The target is lysine 2,3-aminomutase from Gammaproteobacteria, an enzyme that converts lysine to beta-lysine; the chain used here may be only one domain of it. The binder is a minibinder, a small helical protein of 88 residues. Every structure and every outcome described below comes from computation, not from an experiment.

Target sequence: MTGACAVHCRYCFRRHFPYQENLPKNEDWLNIKNYIEANPNINEIILSGGDPLTLSNRKLALWLERLSSLKQIQILRIHSRVPIVIPNRIDEQLISLLKNSRLRIVLVVHSNHASELDDFTCSKLLQLSDHHITVLNQAVLLKGVNDSAQTLIDLSYRLFEARVMPYYLHVLDKVKGAQHFDLESSKIDDIYRDVLANLPGYLVPKLVREIAGEKNKTPLFGATTF

Starting design: MEYFQKLTKKEVRAIIEKQLKEYDSNPDFKKNPVLKLLAKEMRKFLKELDEKSDDGFVSPAKLERMRVFALLWYIFPEALSKGFDDSF

Modelled complex:
Amino acid sequence: MTGACAVHCRYCFRRHFPYQENLPKNEDWLNIKNYIEANPNINEIILSGGDPLTLSNRKLALWLERLSSLKQIQILRIHSRVPIVIPNRIDEQLISLLKNSRLRIVLVVHSNHASELDDFTCSKLLQLSDHHITVLNQAVLLKGVNDSAQTLIDLSYRLFEARVMPYYLHVLDKVKGAQHFDLESSKIDDIYRDVLANLPGYLVPKLVREIAGEKNKTPLFGATTF
Amino acid sequence: MEYFQKLTKKEVRAIIEKQLKEYDSNPDFKKNPVLKLLAKEMRKFLKELDEKSDDGFVSPAKLERMRVFALLWYIFPEALSKGFDDSF
């Protein structure tokens, strides 16, 4: 049995960041190391939260080196919104860091609509696959953005032009939700059925219910997808 | 309740311009290479807002992109400018 350990690259959402909170970064590493070593069935680390690609290449290199020192770890998965929004973040140094790691790197990007994937963004994503870095996409079903089967189908094909495979399609659960979910569930089922009928299987994202962790610390603008 | 509201081009422009003004006014933001790239993308986005939307509202995809800018911006100024430390 194998398992994954999620490491949140968390940043304080308060407007004022206390001076001494820079120190917890090193103690976070020691805590992570000790936890992983105590659980030898963990073979994957997931970097998420904050956004890991807001870190500089220098800081990422340090974390890659640290995580690579844990011999039980074979896979590093990075969840980031940055590659779609800031495609120039995918630079030669980042590609070198990822391709030269002994860990198998999986980059999970976040695109909700095909129009987010212009030719330049696609060219940057293709550079990752050209260097054998696995790139997956997760999306959130968002009313008014991608809540039709055709929009989701178009997204999957556009991602595939960039060699990005669909991964999860998250459905956010609202507050008390069962009654609200039942109504949205019927529409969601109809959309997903049409997606299944009109995409090859490997281009169909996995429909999952997302439980919104730490919503009271998340900005008001969107769903927590991590 | 709706998760998203429609925003006009003027409203989206005002949000992004306020964020860019904050970026321009703080020399520490300019030292952060990833935040510099974000600011560049935000300026490109403003130029693209002048493109065709005949109803005066921002398209769903552009609205989603603005929301991601706001999310990343909200995180960056408090955490990365203070926690951005290449001195390891």

In its modelled pose, the starting design reaches the target mainly through two helices. On helix 3, binder Val34 rests against target Thr54 and Arg89, while Leu37, Leu38 and Glu41 gather around target Ile86. Further along, Lys44 forms a salt bridge with target Asp118. On helix 4, Pro60 and Ala61 meet target Gly144, Val145 and His113. Glu64 pairs with target Arg81 and hydrogen-bonds to Asn112, and Val68, Phe69 and Leu72 cover target Val82 and Val85. Ile75, Phe76 and Glu78 extend the contact toward target Gly50, Thr54 and Arg14. The loops at both ends contribute too: Phe4 sits on target Leu142, Asp86 hydrogen-bonds to Ser56, and Phe88 lies on Leu62.

So this is a greasy surface with charges around it. As you read each edit, ask what the old side chain does and whether the new one can still do it.

### Design 1: p.Ser87Asp

Ser87 lies in the C-terminal loop of the binder, where it makes only slight contact with target Arg58. The edit swaps a small polar side chain for an acidic one, close to a basic residue.

With p.Ser87Asp applied, binding to the target is presumably maintained, and the working design stays as it is. Asp87 makes no steady contact in the model, and the pose shifts enough for binder Ala61 to lose target His113. The opposite charges could attract, but proximity alone does not make a salt bridge.

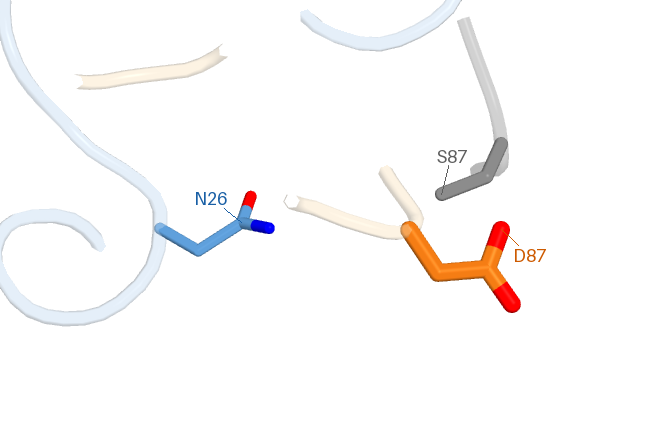
Close-up of p.Ser87Asp with target Asn26, the old binder laid onto the new pose; the old side chain is gray, the new one orange and the target blue. These views use one predicted model apiece and draw its polar contacts as dashes; the discussion ignores those that don't recur across predictions.

### Design 2: p.Val34Ile and p.Phe84Leu

Val34, on helix 3, packs against target Thr54 and Arg89. Phe84, in the C-terminal loop, has no steady contact with the target. The first edit lengthens an aliphatic side chain; the second replaces an aromatic one with a smaller aliphatic one.

If the binder takes on p.Val34Ile and p.Phe84Leu, its engagement with the target will likely be enhanced, and this becomes the working design. Ile34 keeps both of Val34's contacts and Leu84 still touches nothing, while binder Phe4 loses target Leu142 as the pose shifts. The larger hydrophobic surface of Ile34 may help, but the two edits arrive together and neither can be credited alone.

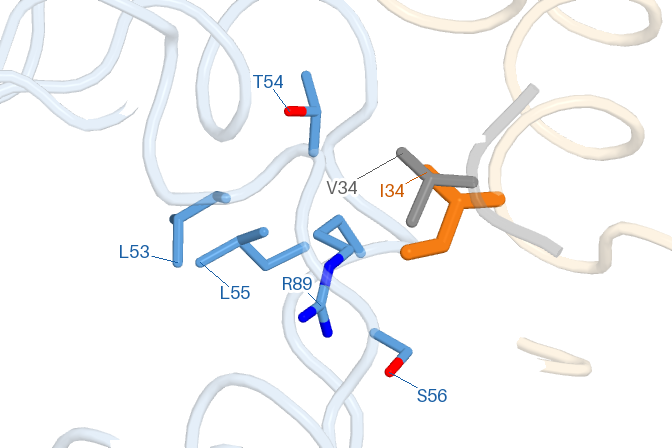
Close-up of p.Val34Ile with target Leu53, Thr54, Leu55, Ser56 and Arg89.

### Design 3: p.Leu71Ile

Leu71 is on helix 4 and only grazes target Arg81. The edit keeps the side chain's size and greasiness and changes only where it branches.

Consequence of p.Leu71Ile: preserved binding, by prediction, with no change to the working design. Ile71 has no steady target contact, and the pose moves a little. Since Leu71 offers so little to the target in the first place, there is probably little to lose.

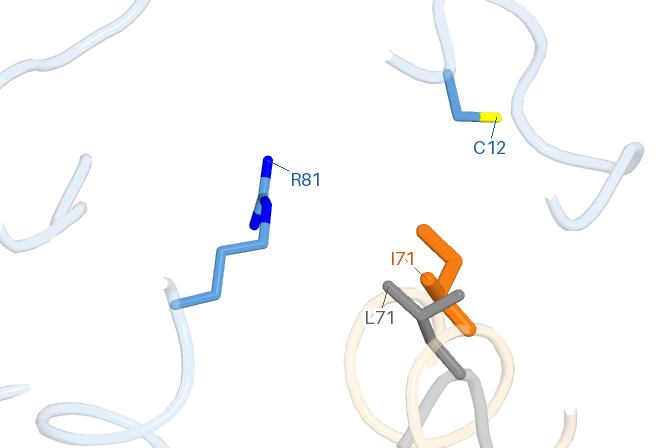
Close-up of p.Leu71Ile with target Cys12 and Arg81.

### Design 4: p.Ala61Leu

Ala61 sits near the start of helix 4. In the working design it makes only light contact with target Ser115 and Val145. The edit puts a much larger hydrophobic side chain in its place.

Predicted outcome of p.Ala61Leu: it strongly stabilizes the complex with the target, and it is carried forward. Leu61 now packs on target His113, Glu116 and Val145. Nearby, binder Arg65 gives up a hydrogen bond to the backbone of target Val85, but packs on that residue and forms a salt bridge with target Glu116. Binder Pro60 loses Val145. This is a single edit, so the gain belongs to it; the likely reason is that leucine covers surface that alanine is too short to reach.

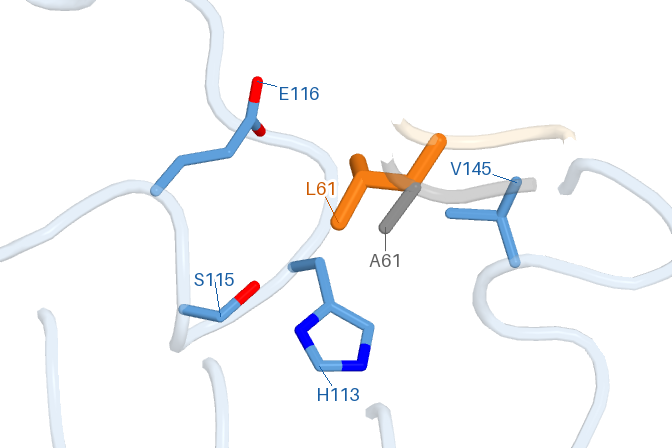
Close-up of p.Ala61Leu with target His113, Ser115, Glu116 and Val145.

### Design 5: p.Glu64Trp and p.Asp85Arg

Glu64, on helix 4, holds a salt bridge with target Arg81. Asp85, in the C-terminal loop, packs against target Lys59. One edit replaces an acid with a large aromatic; the other reverses a charge.

Variant p.Glu64Trp with p.Asp85Arg behaves in the predictions as a severely compromised binder, so the working design stands. Trp64 packs on target Leu142 but can no longer pair with Arg81, Arg85 has no steady contact, and binder Ile75 loses Thr54. Losing an acid near Arg81 and placing a positive charge near Lys59 are both plausible costs, and the pair does not separate them.

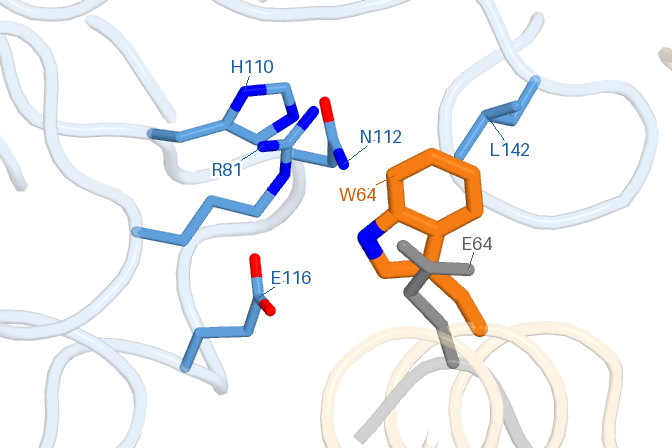
Close-up of p.Glu64Trp with target Arg81, His110, Asn112, Glu116 and Leu142.

### Design 6: p.Leu38Phe and p.Glu41Ile

Both residues sit on helix 3 and pack against target Ile86. The edits make Leu38 aromatic and turn the acidic Glu41 into an aliphatic residue.

With p.Leu38Phe and p.Glu41Ile applied, binding to the target is presumably much reduced, and neither edit is kept. The model does not settle on a trustworthy placement for this variant, so there are no new contacts to interpret. Both edits add hydrophobic character, which evidently is not enough by itself; the bulk of phenylalanine may be a poor fit, but this remains a guess.

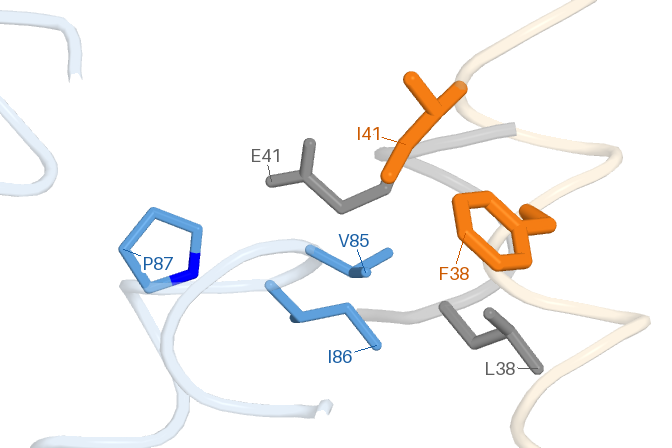
Close-up of p.Glu41Ile and p.Leu38Phe with target Val85, Ile86 and Pro87.

### Design 7: p.Glu2Ala

Glu2 lies in the N-terminal loop and has no steady contact with the target in the working design. The edit removes its charge and most of its side chain.

If the binder takes on p.Glu2Ala, its engagement with the target will likely be preserved, and the working design does not change. Ala2 settles against target Phe221 as the pose shifts. Alanine is small, so this new contact probably adds little.

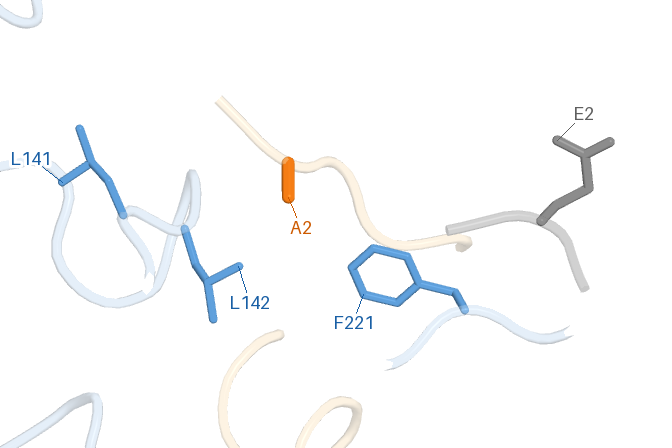
Close-up of p.Glu2Ala with target Leu141, Leu142 and Phe221, the old binder laid onto the new pose.

### Design 8: p.Leu7Met

Leu7 is also in the N-terminal loop, and it too has no steady target contact. The edit exchanges one hydrophobic side chain for another, more flexible one.

Consequence of p.Leu7Met: preserved binding, as far as the model can tell, and the working design stays. Met7 does not touch the target either, although the pose shifts. A similar side chain away from the interface gives little reason to expect a change.

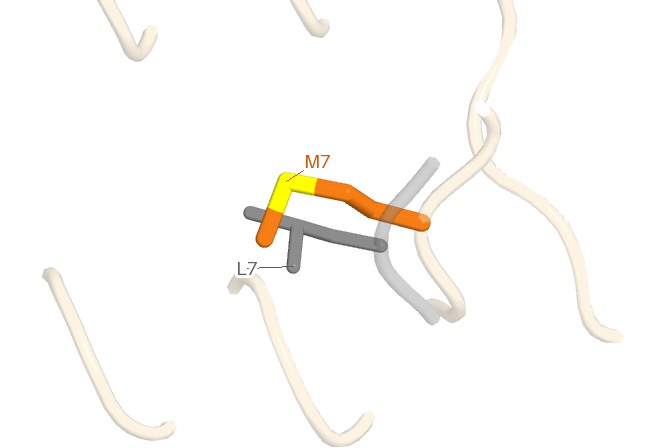
Close-up of p.Leu7Met, with no target residue close enough to be drawn.

### Design 9: p.Ser87Asp

The Ser87 edit returns, now on a working design that carries Ile34, Leu84 and Leu61. Here Ser87 lightly touches target Lys25.

Predicted outcome of p.Ser87Asp: it leaves the complex with the target essentially unchanged, and it is not adopted. This time Asp87 does form a salt bridge with target Arg58. Even so, the ranking hardly moves, perhaps because a charge pair in an end loop adds little.

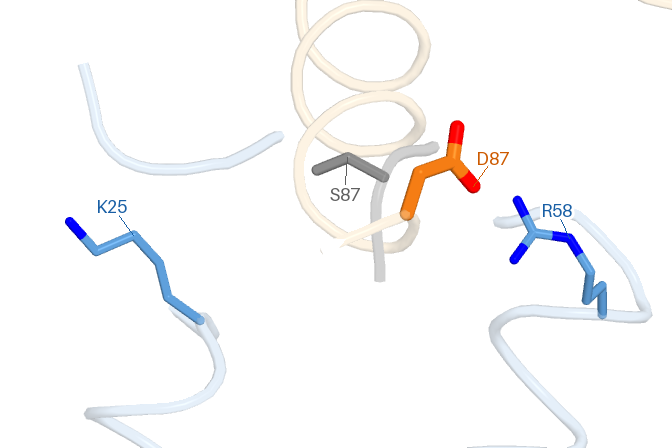
Close-up of p.Ser87Asp with target Lys25 and Arg58.

### Design 10: p.Tyr3Glu, p.Leu37Tyr, p.Leu38Ile and p.Phe69Trp

Tyr3, in the N-terminal loop, has no steady contact. On helix 3, Leu37 packs on target Ile86 and Asn88, and Leu38 on Ile86. On helix 4, Phe69 packs on target Val85.

Variant p.Tyr3Glu, p.Leu37Tyr, p.Leu38Ile, p.Phe69Trp behaves in the model as a badly compromised binder, and the working design is retained. Tyr37 keeps its neighbors and adds target Pro87, Ile38 still packs on Ile86, Trp69 only grazes Val85 and Ile86, and Glu3 touches nothing. The binder adopts a different pose. Reshaping several hydrophobic contacts at once may upset the fit, but no single edit can be blamed.

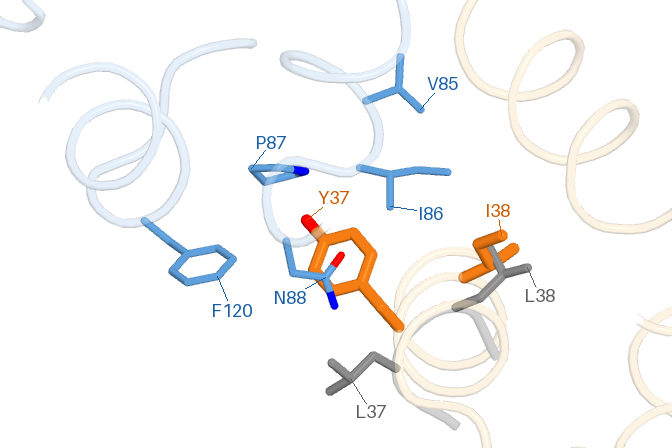
Close-up of p.Leu37Tyr and p.Leu38Ile with target Val85, Ile86, Pro87, Asn88 and Phe120, the old binder laid onto the new pose.

### Design 11: p.Tyr3Glu, p.Phe4Leu, p.Glu64Asn and p.Ala70Ser

Tyr3 and Phe4 in the N-terminal loop have no steady contact in the working design, and neither does Ala70 on helix 4. Glu64 still pairs with target Arg81.

With p.Tyr3Glu, p.Phe4Leu, p.Glu64Asn and p.Ala70Ser applied, binding to the target is presumably enhanced, and the set becomes the working design. Glu3 packs on target Lys143 and forms a salt bridge with it. Binder Met1 now packs on target Leu141 and Ile188, and its backbone hydrogen-bonds to Glu184. Asn64 gives up the charge pair but packs on target Leu142, Leu4 and Ser70 touch nothing, and binder Phe69 loses Val85. An acid beside a lysine is a sensible reason for part of the gain, though the four edits cannot be separated.

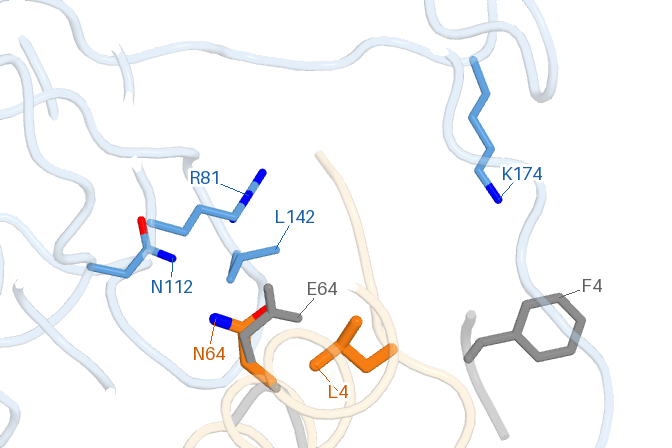
Close-up of p.Glu64Asn and p.Phe4Leu with target Arg81, Asn112, Leu142 and Lys174.

### Design 12: p.Glu3Arg, p.Ile15Ala, p.Leu38Lys and p.Leu72Gln

Glu3 holds its salt bridge with target Lys143. Ile15, on helix 1, has no steady target contact. Leu38 packs on target Ile86, and Leu72, on helix 4, packs on target Asp51 and Val82.

If the binder takes on p.Glu3Arg, p.Ile15Ala, p.Leu38Lys and p.Leu72Gln, its engagement with the target will likely be severely impaired, and the working design holds. The model again gives no reliable placement, so new contacts cannot be read. The chemistry is unfavorable on its face: arginine would face a lysine, and two greasy contacts become charged or polar. Which edit matters most is unknown.

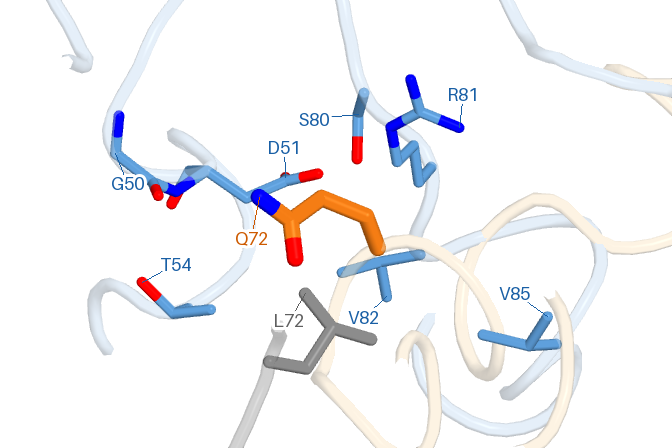
Close-up of p.Leu72Gln with target Gly50, Asp51, Thr54, Ser80, Arg81, Val82 and Val85, the variant laid onto the earlier design's pose.

### Design 13: p.Ile34Thr

Ile34, on helix 3, packs on target Thr54 and Arg89. The edit trades it for a shorter side chain with a hydroxyl group.

Consequence of p.Ile34Thr: greatly weakened binding, according to the prediction, so Ile34 remains. Thr34 only brushes target Leu53 and Arg89, and binder Met1 loses Ile188. As a single edit, this one isolates the position. Threonine probably offers too little hydrophobic surface here.

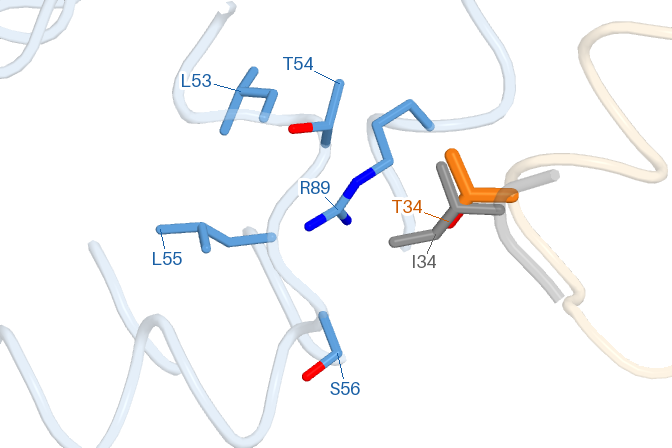
Close-up of p.Ile34Thr with target Leu53, Thr54, Leu55, Ser56 and Arg89.

### Design 14: p.Ser87Asp

The same loop edit is tried on the newer working design, where Ser87 once more makes slight contact with target Arg58.

Predicted outcome of p.Ser87Asp: it leaves the complex with the target about as it was, and the working design keeps its serine. Asp87 has no steady contact. The charge pair seen on the earlier background does not reappear, which suggests that it depends on how the loop happens to lie.

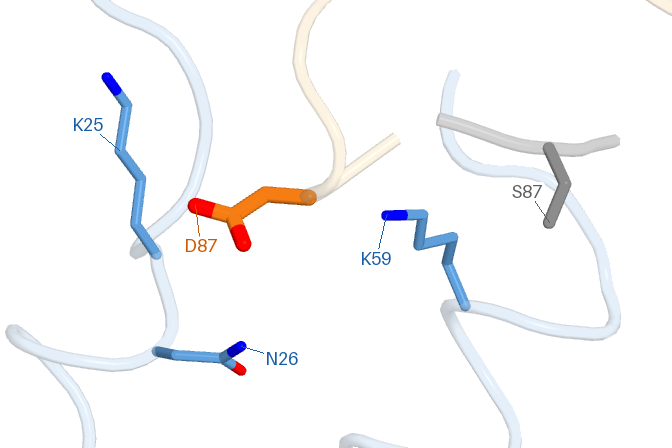
Close-up of p.Ser87Asp with target Lys25, Asn26 and Lys59, the old binder laid onto the new pose.

### Design 15: p.Glu3Tyr, p.Ile34Thr, p.Asn64Glu and p.Phe88Asn

Glu3 pairs with target Lys143, Ile34 packs on Thr54 and Arg89, and Asn64 packs on Leu142. Phe88, the last residue of the C-terminal loop, just reaches target Ser56.

Variant p.Glu3Tyr, p.Ile34Thr, p.Asn64Glu, p.Phe88Asn behaves in the predictions as a strongly compromised binder, and nothing is carried forward. Tyr3 moves to target Phe181, Thr34 keeps only Arg89, Glu64 stays on Leu142 and Asn88 touches nothing. Binder Met1 loses Leu141, Lys143 and Asp147. Gains at Lys44, Phe69 and Leu72 do not make up for this. The threonine edit is already very costly alone, so it may account for much of the drop; the other three remain unresolved.

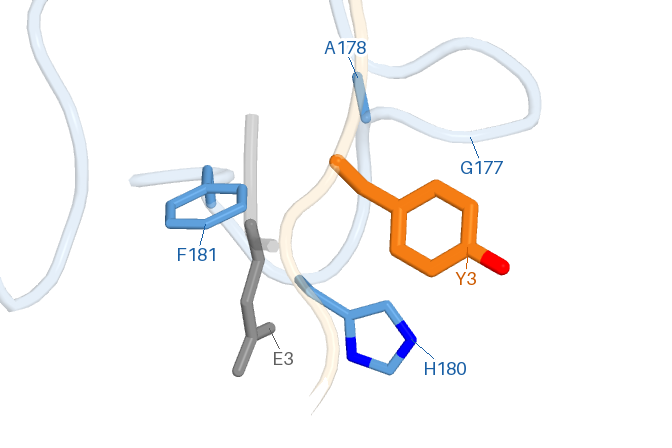
Close-up of p.Glu3Tyr with target Gly177, Ala178, His180 and Phe181, the old binder laid onto the new pose.

### Design 16: p.Arg65Lys and p.Ser87Asp

Arg65, on helix 4, packs on target Val85, and Ser87 lightly touches Arg58. The first edit keeps the positive charge on a different side chain; the second is the familiar loop edit.

With p.Arg65Lys and p.Ser87Asp applied, binding to the target is presumably maintained, and the working design stands. Neither Lys65 nor Asp87 has a steady contact. The loss of Arg65's packing would suggest some cost, and the contacts do not explain why none appears.

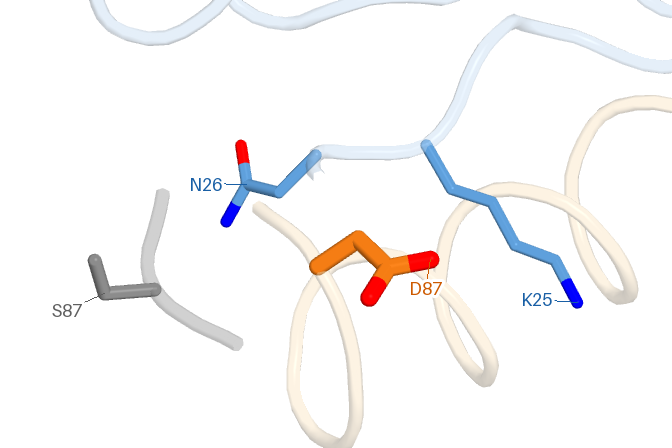
Close-up of p.Ser87Asp with target Lys25 and Asn26, the old binder laid onto the new pose.

### The final design

The best design overall is the one formed at Design 11. It carries p.Val34Ile, p.Phe84Leu, p.Ala61Leu, p.Tyr3Glu, p.Phe4Leu, p.Glu64Asn and p.Ala70Ser, and it is predicted to bind far better than the starting design.

Final design: MEELQKLTKKEVRAIIEKQLKEYDSNPDFKKNPILKLLAKEMRKFLKELDEKSDDGFVSPLKLNRMRVFSLLWYIFPEALSKGLDDSF

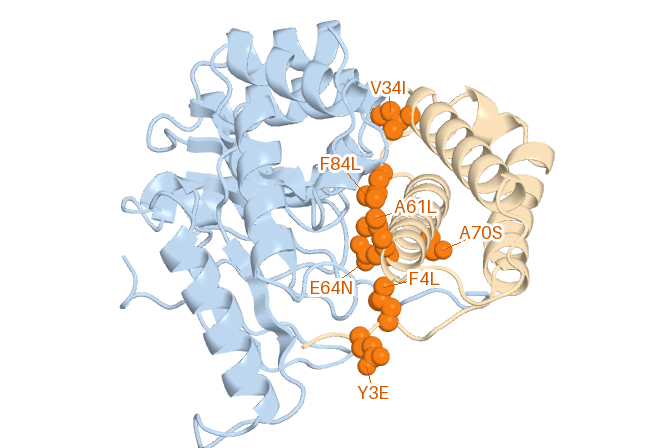
The whole final complex, with the target pale blue, the binder pale orange, and the side chains that differ from the start shown as orange spheres.

### What this target wants from a binder

The predictions favor a hydrophobic core carried by helices 3 and 4. Position 34 needs a branched aliphatic side chain against target Thr54 and Arg89: isoleucine serves well, and threonine alone is very costly. Position 61 wants leucine, which fills space near target His113 and Glu116 that alanine leaves open. These two lessons rest on single edits.

Around target Ile86, leucine at 37 and 38 and glutamate at 41 are the safe choices. Every set of edits that alters them fares far worse, though always in company, so the blame stays shared. Leucine at 72, against target Asp51 and Val82, deserves the same caution.

At the N-terminal loop, an acid at position 3 suits target Lys143, and Met1 finds a greasy patch at Leu141 and Ile188. That advice comes from a group of edits. Position 64 accepts glutamate or asparagine in good designs, while tryptophan appears only in a poor one. Keeping Asp85 near target Lys59 also looks prudent.

Elsewhere there is freedom. Serine or aspartate at 87 makes no real difference, and the single edits at 2, 7 and 71 are just as quiet. What to avoid is polar or charged replacements in the greasy core, positive charge facing target Lys59 or Lys143, and extra bulk where the packing is already good.